Mutating a minibinder against an ankyrin repeat protein

The target is an ankyrin repeat domain-containing protein from Hyphomicrobiales.

Target sequence: MSDETEARRTPLPPAFIEAVRTGNVGAVKRMIADGYRDFDHPEPETGLSAVHYAAARNAVAILKLMIAAGPCDFTRKDRQGRTPATLAVEVADNPVLGRYLYDQQYRQNPHAQPAGDAASITRKDRRAR

Starting binder: DEDEDEEVERLLRLLLKSSPDPEFDRRWYTALARKMRKQGLFRLIPSPEEISEISDSVFFSDDEDWSDSSLERSFFERLRRELRRRR

Here is the predicted structure of the unmutated complex.
Amino acid sequence: MSDETEARRTPLPPAFIEAVRTGNVGAVKRMIADGYRDFDHPEPETGLSAVHYAAARNAVAILKLMIAAGPCDFTRKDRQGRTPATLAVEVADNPVLGRYLYDQQYRQNPHAQPAGDAASITRKDRRAR
Amino acid sequence: DEDEDEEVERLLRLLLKSSPDPEFDRRWYTALARKMRKQGLFRLIPSPEEISEISDSVFFSDDEDWSDSSLERSFFERLRRELRRRR
């Protein structure tokens, strides 16, 4: 009995990822309400996390839930070097979502923002490109 | 058509010249330009900063419709309004 119960008590990454993969917003809400926060856990073979799957699936509602509960690591790359922003563009064909995720990647990642931010993208001159 | 393709290519080259992530920006902008053409917005492709401002506004709006297709629809409605104001 005890030998089969060495499974983690708190984290159910495969179950959470499956809920995200299938678009099951209700299950995602419930697991988050129960305290699940391991959104960045990668699948071993693919490197894809729940955040990657939500982006690839164009699952905006699920993304909003995970972001509100946070944290989410938008800098994490799958085994093909793709971030959630890349998957939103290439797989979900949603460049609007992709830009949003890309902006979060730079706002929340200390590696991309060593001192303050990448806010030099705040340009007032829109015609001089 | 061909003039639009040339303008998109020109804007893409300018974008990539100063981009901190040229590989992402190339893919992102190519997809966006294609969708903007389908919406009839090809002549006024906004800067990445303008897109980010609109995307932030739409992504966390109080819209009760959490459908995945509504984000893109709301974005282009907002973009049309912003581009009309700037004319």

All structures and effects on binding here are a prediction model's best guesses, and none has been measured.

1. The first trial combines R27Q and D56G. Binder Arg27 packs against target Glu90 and forms a salt bridge with it, while binder Asp56 pairs with target Arg107 but sits near the like-charged Asp103. There is reason to expect that these mutations leave binding about the same, so the starting design remains the reference, the best design so far. Gln27 only grazes target Val89 and Glu90, and Gly56 grazes Tyr100. Both salt bridges appear dispensable, although relief of the repulsion from Asp103 could mask a cost.

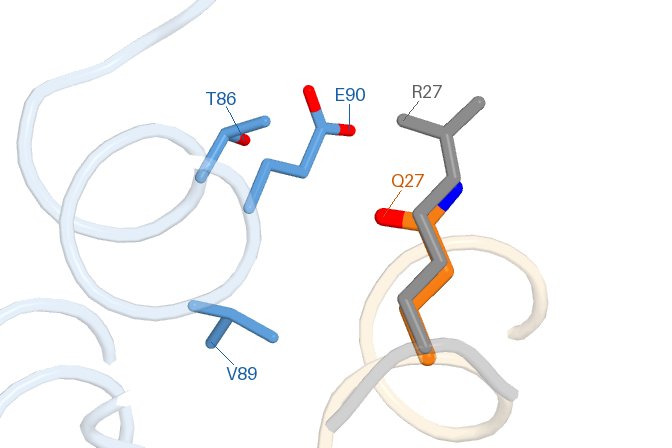
R27Q beside target Thr86, Val89 and Glu90, with the old side chain gray, the new one orange and target residues blue. Dashes in these pictures mark polar contacts in a single prediction; the description keeps to bonds found in a majority of the models.

2. Next come K35Y and P48E. Binder Lys35 packs on target Asp93 and Pro95, and holds Asp93 through both a salt bridge and a hydrogen bond to its backbone. Binder Pro48 just brushes target Arg99. Predicted binding worsens sharply, and the pair is dropped. The model finds no reliable placement for the binder. Tyrosine lacks the positive charge that suits Asp93, which is a plausible cause, but losing the proline may matter too.

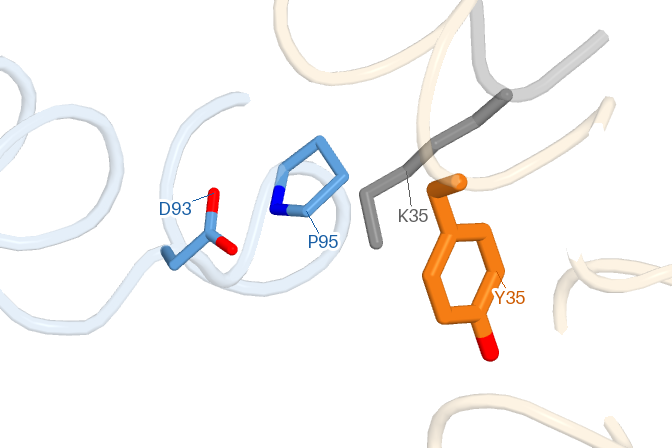
K35Y with target Asp93 and Pro95.

3. This trial makes P20Y, W28M and S47R. Binder Trp28 lies against target Val89, Pro95 and Arg99 and hydrogen-bonds to the Pro95 backbone. Binder Pro20 skims target Tyr102 and Tyr106, and binder Ser47 has no stable contact. The result is a far looser predicted binder than the reference and is discarded. No convincing complex emerges. I suspect position 28, since methionine has neither the broad ring nor the side-chain NH of tryptophan, though it is not tested alone.

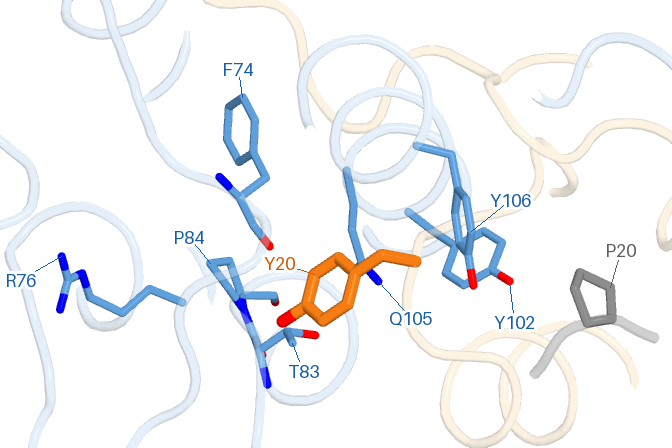
P20Y laid onto the earlier pose, with target residues including Tyr102, Gln105 and Tyr106.

4. Here the mutations are W28P, K35P and F59L. Binder Trp28 and Lys35 both touch target Pro95. Binder Phe59 packs among target Val60, Lys64, Ile67 and Tyr100, with a backbone hydrogen bond to Lys64. We can expect much weaker binding, so the reference stays. Again the pose is uncertain. Two prolines probably disrupt the binder's second helix as well as removing its contacts, so this says little about Leu59.

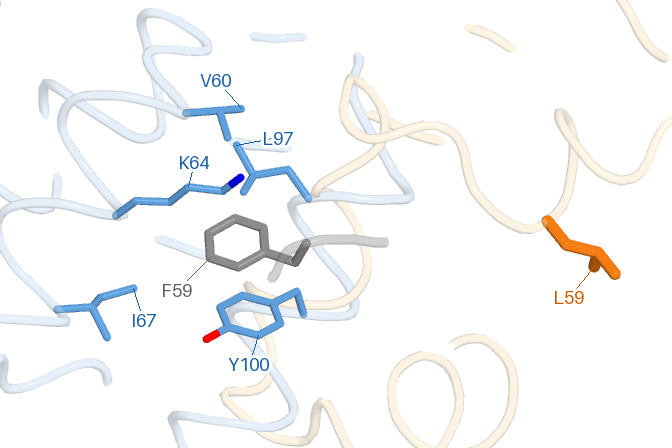
F59L laid onto the earlier pose, with target Val60, Lys64, Ile67, Leu97 and Tyr100.

5. L44N and W66E both fall in binder loops. Leu44 has no lasting target contact, and Trp66 rests on target Ala61 and Lys64. Predicted binding improves, and this design becomes the reference. Asn44 stays off the target, while Glu66 forms a salt bridge with target Lys29. Binder Asp68 gains a hydrogen bond to the target's Ala61 backbone, and binder Lys35 loses its salt bridge. An acid may suit this lysine-bearing patch better than a large ring, but Asn44 could also contribute.

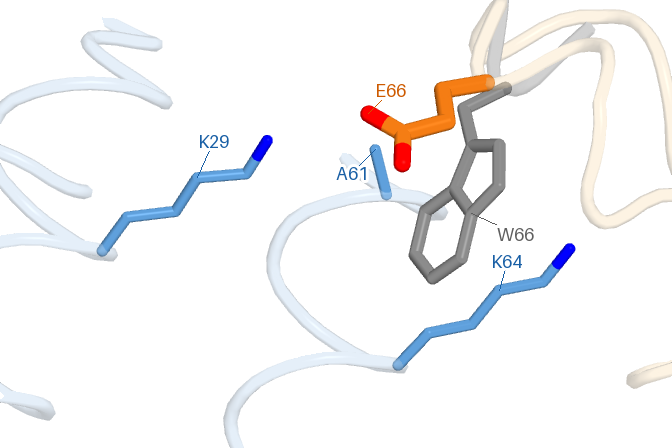
W66E with target Lys29, Ala61 and Lys64.

6. Now take I51P and D56M, both in the binder's third helix. Ile51 packs on target Arg99, and Asp56 bridges to target Arg107. The model makes this a much looser binder, and neither mutation is kept. Pro51 loses steady contact, Met56 now lies on Arg99, and binder Asp68 gives up its bond to target Ala61. Since glycine was tolerated at 56, a proline distorting the helix is the likelier culprit.

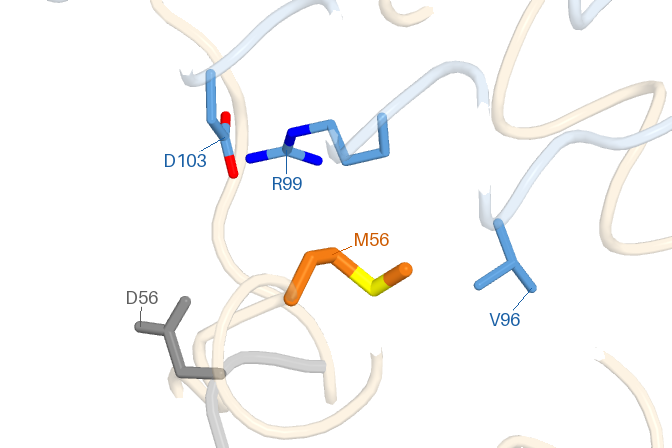
D56M with target Val96, Arg99 and Asp103, the old binder laid onto the new pose.

7. This trial brings A31V, S61E and E77R. Binder Ala31 touches target Pro95, whereas binder Ser61 and Glu77 make no steady contact. There is reason to expect stronger binding, and all three enter the reference. Val31 reaches target Asp93 as well as Pro95, Glu61 makes a backbone hydrogen bond to target Lys64, and Arg77 stays clear. Binder Asp68 loses its contacts with target Ala59, Val60 and Ala61. Valine plausibly fills spare room beside Pro95, though the credit cannot be divided.

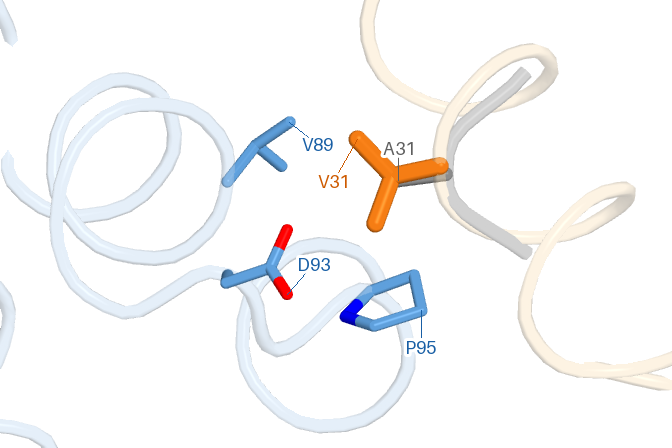
A31V with target Val89, Asp93 and Pro95.

8. Y29F and S55A each remove a hydroxyl. Binder Tyr29 is not in steady contact with the target, and binder Ser55 lightly touches target Val96 and Tyr100. Computed binding improves, so both are carried forward. Phe29 and Ala55 show the same contacts as before, and binder Asp56 no longer sits close to target Asp103. The contacts explain little here. Alanine may stabilize the helix and suit its nonpolar neighbors better.

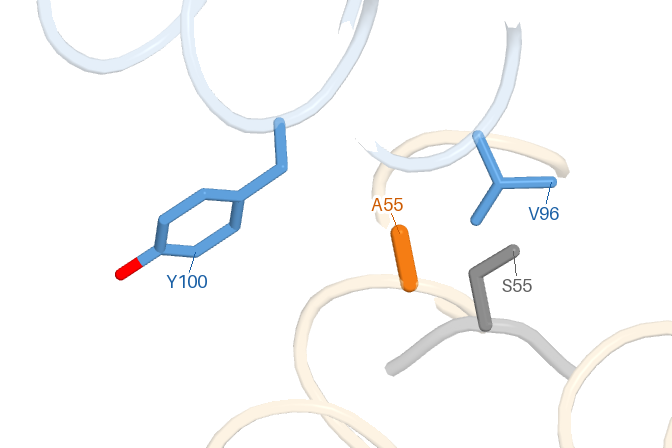
S55A with target Val96 and Tyr100.

9. Next are S18A, D21L and E66K. Binder Ser18 grazes target Arg127, binder Asp21 packs on target Tyr102, and binder Glu66 lies against target Ala61 in the current reference. The variant is a far looser predicted binder and is set aside. None of the new residues holds a contact. Binder Val31 and Arg34 also let go of target Asp93, and binder Phe59 leaves target Ile67. Placing a lysine near target Lys29 and Lys64 could be repulsive, but losing Asp21 may be just as important.

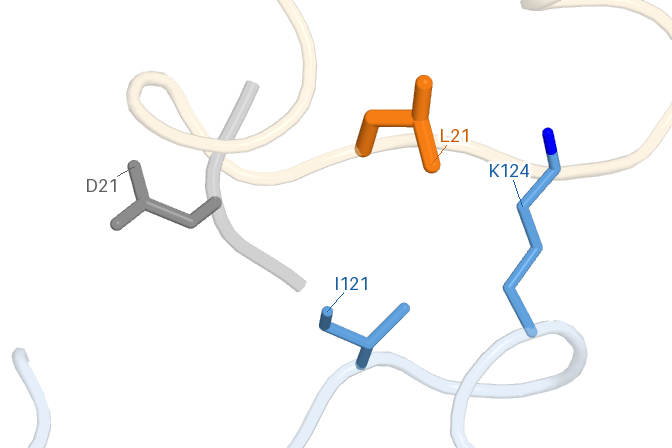
D21L with target Ile121 and Lys124, the old binder laid onto the new pose.

10. R27E and L32F alter the second helix, where binder Arg27 pairs with target Glu90 and binder Leu32 sits on target Pro95. Binding is modelled as about equally tight, and the reference is unchanged. Glu27 still packs on Glu90 without the salt bridge, and Phe32 still meets Pro95. With both glutamine and glutamate tolerated, charge at 27 seems to matter little.

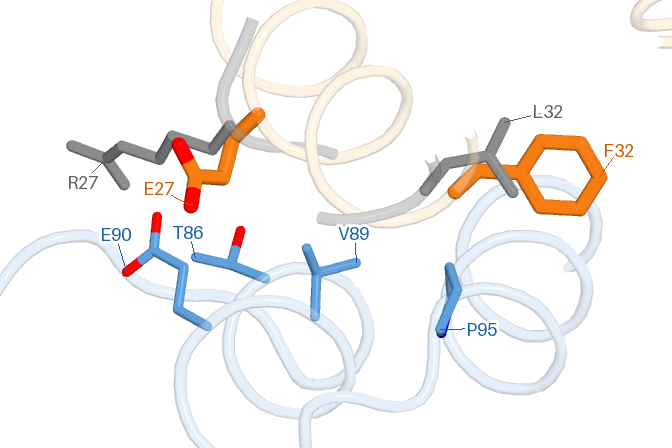
R27E and L32F with target Thr86, Val89, Glu90 and Pro95.

11. The mutations here are D56E and D62P. Binder Asp56 bridges to target Arg107, and binder Asp62 makes a backbone hydrogen bond to target Lys64. Expect binding that is neither stronger nor weaker, so neither is adopted. Glu56 keeps the bridge and adds packing on target Tyr100, while Pro62 loses its contact. Either both changes are minor or they cancel.

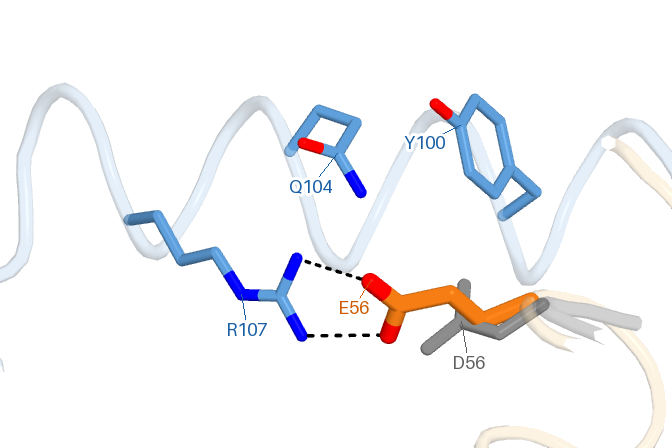
D56E with target Tyr100, Gln104 and Arg107.

12. This trial joins P20I, I51D and A55L. Binder Pro20 brushes target Tyr102 and Arg126, binder Ile51 packs on target Arg99, and binder Ala55 just reaches target Val96 and Tyr100. Predicted binding falls steeply, and the reference stands. The model cannot settle on a pose. Aspartate might look like a partner for Arg99, but it removes nonpolar packing and is a poor helix former. Crowding by Leu55 or loss of the loop proline could also be responsible.

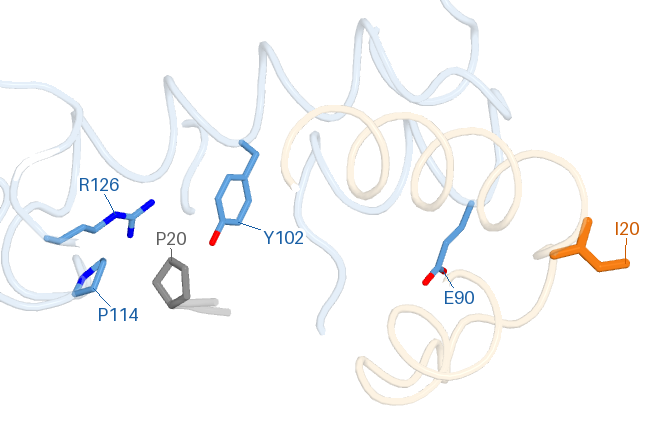
P20I laid onto the earlier pose, with target Glu90, Tyr102, Pro114 and Arg126.

13. Now come F59I, D68E and F75I. Binder Phe59 sits among target Val60, Lys64, Ile67 and Tyr100, binder Asp68 has a backbone hydrogen bond with target Asn58, and binder Phe75 covers target Val96. This gives a looser predicted binder, which is not kept. The pose shifts, with Ile59 meeting target Val60, Val96, Leu97 and Tyr100 but leaving Lys64 and Ile67. Glu68 only skims target Arg57, and Ile75 stays on Val96. Binder Leu71 loses target Val96 and Leu97, and binder Asp56 loses its bridge. The smaller side chains may fail to hold the original arrangement.

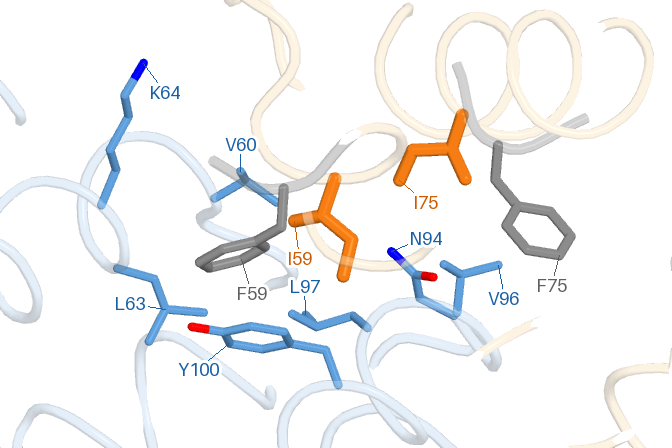
F59I and F75I with target residues including Val60, Lys64, Val96, Leu97 and Tyr100.

14. T30R and P48L change two peripheral binder residues. Thr30 has no steady contact, and Pro48 hardly reaches target Arg99. There is reason to expect about the same binding, so the reference holds. Arg30 makes no lasting contact either. Leu48 packs on Arg99 while binder Ile51 stops doing so, which looks like one contact traded for another.

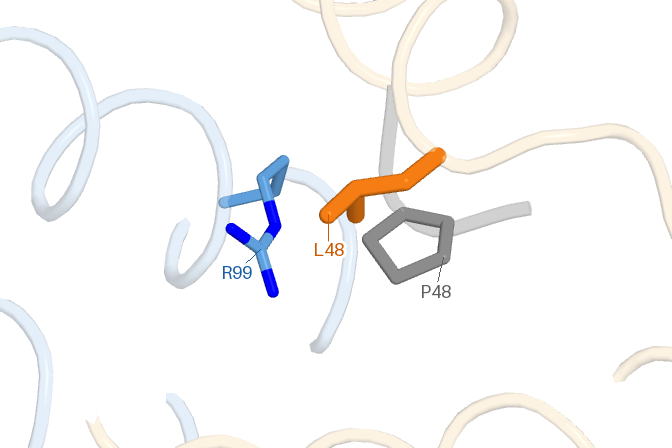
P48L with target Arg99.

15. This trial makes F24M, S52T and E64G. Binder Phe24 packs on target Ala85, Val89 and Tyr102, binder Ser52 hydrogen-bonds to target Asp103, and binder Glu64 has no stable partner. Computed binding worsens, and the set is dropped. Met24 touches the same residues plus target Thr86, Thr52 packs on Asp103 without the hydrogen bond, and Gly64 stays off the target. A flexible chain may fit this surface less well than a flat ring, and the lost bond may add to the cost.

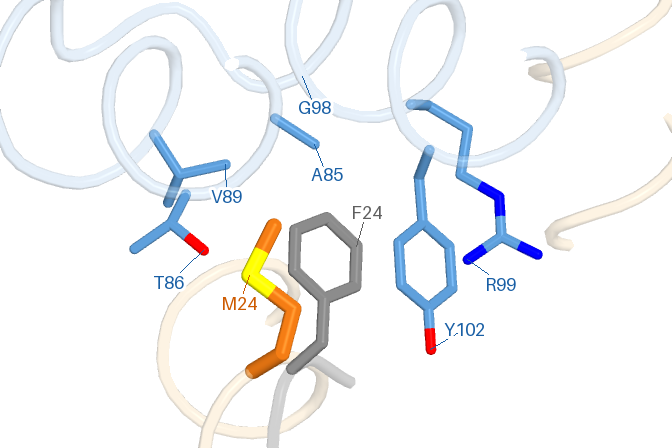
F24M with target residues including Ala85, Thr86, Val89 and Tyr102.

16. Next are F59W and F60M. Binder Phe59 occupies the patch from target Val60 to Tyr100, while binder Phe60 now only grazes target Ile67 and Tyr100. The variant is predicted to bind about as tightly as the reference and does not replace it. Trp59 keeps the old contacts, adds target Leu63 and Leu97, and hydrogen-bonds to Tyr100. Met60 has no steady contact. The site apparently accepts a larger ring, though any gain could be offset by losing Phe60.

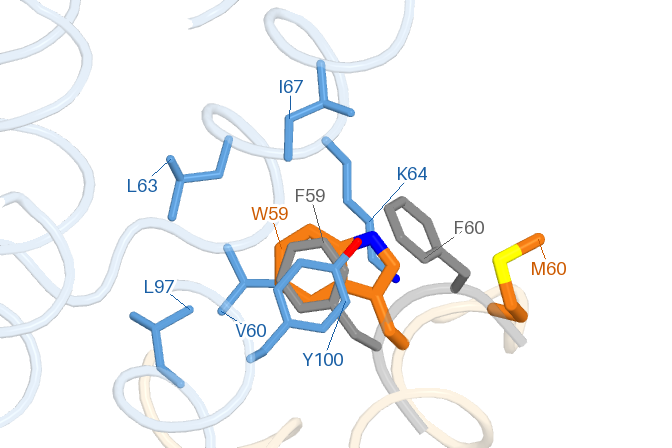
F59W and F60M with target Val60, Leu63, Lys64, Ile67, Leu97 and Tyr100.

17. Here we have F24L, D63K and E64M. Binder Phe24 spans target Ala85, Val89 and Tyr102, binder Asp63 brushes target Lys64, and binder Glu64 makes no steady contact. Weaker binding is expected, and the reference is retained. Leu24 keeps Val89 and Tyr102 but misses Ala85, binder Val31 loses target Val89, and neither new loop residue touches the target steadily. This again suggests a preference for the ring at 24, although both trials that replace it also remove binder Glu64.

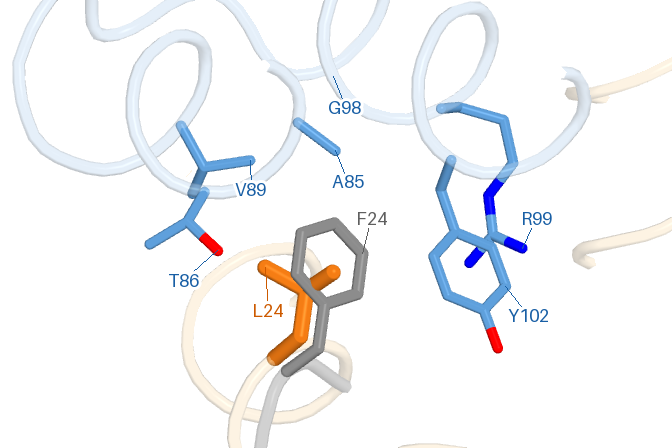
F24L with target residues including Ala85, Thr86, Val89 and Tyr102.

18. This trial pairs F59I with E72H. Binder Phe59 packs on target Val60, Lys64, Ile67 and Tyr100, and binder Glu72 rests on target Asn94. Predicted binding worsens greatly, so both are rejected. Ile59 retains only the Tyr100 packing and the backbone bond to Lys64, and His72 loses contact. Isoleucine has now fared poorly in two combinations while tryptophan held up, which suggests this site needs a large aromatic. His72 may share the blame.

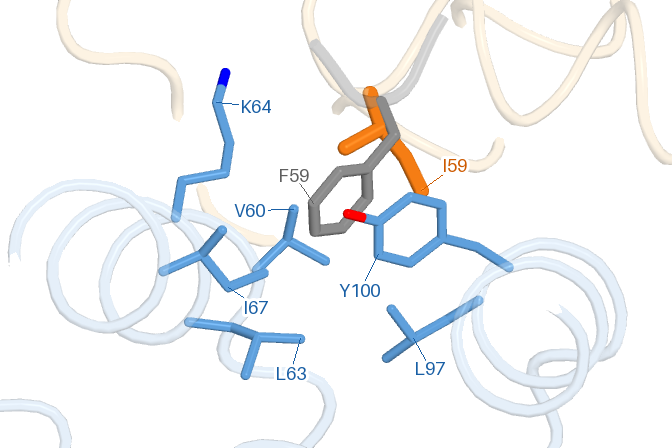
F59I with target Val60, Leu63, Lys64, Ile67, Leu97 and Tyr100.

The best design overall is the one from trial 8, carrying Y29F, A31V, L44N, S55A, S61E, W66E and E77R. It is predicted to bind far better than the start, with a confidently modelled interface.

Final binder: DEDEDEEVERLLRLLLKSSPDPEFDRRWFTVLARKMRKQGLFRNIPSPEEISEIADSVFFEDDEDESDSSLERSFFRRLRRELRRRR

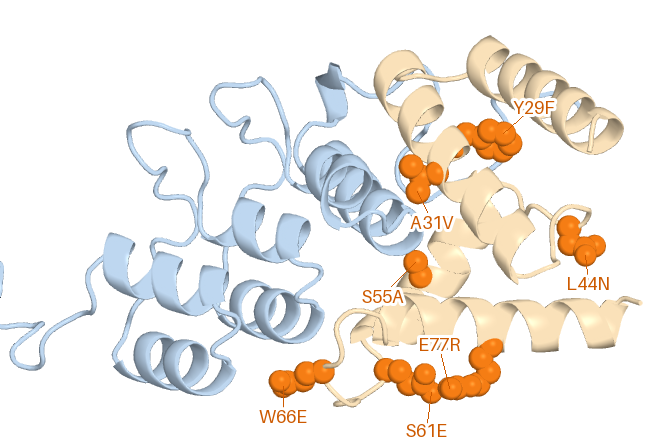
The final complex, with the target pale blue, the binder pale orange and side chains that differ from the start as orange spheres.

The predictions favor a binder that covers two largely nonpolar patches, though every trial changes several residues, so single-position preferences remain inferences. On the patch around target Val89, Pro95 and Tyr102, they favor aromatic Phe24 and Trp28, a compact hydrophobe such as Val31, and leucine or phenylalanine at 32. On the patch around target Val60, Ile67, Val96 and Tyr100, they favor phenylalanine or tryptophan at 59 and a small residue at 55, with binder Leu71 and Phe75 covering Val96.

Around these patches, the best model keeps binder Lys35 and Arg34 against target Asp93, binder Asp25 and Ile51 against target Arg99, and binder Ser52 bonded to target Asp103. An acid is favored at binder position 66, while the salt bridges from 27 and 56 look optional. The predictions argue against new prolines in the contacting helices, nonaromatic replacements at 24, 28 or 59 and, less certainly, against replacing binder Pro20, Lys35 or Ile51 or adding positive charge to the loop that faces target Lys64.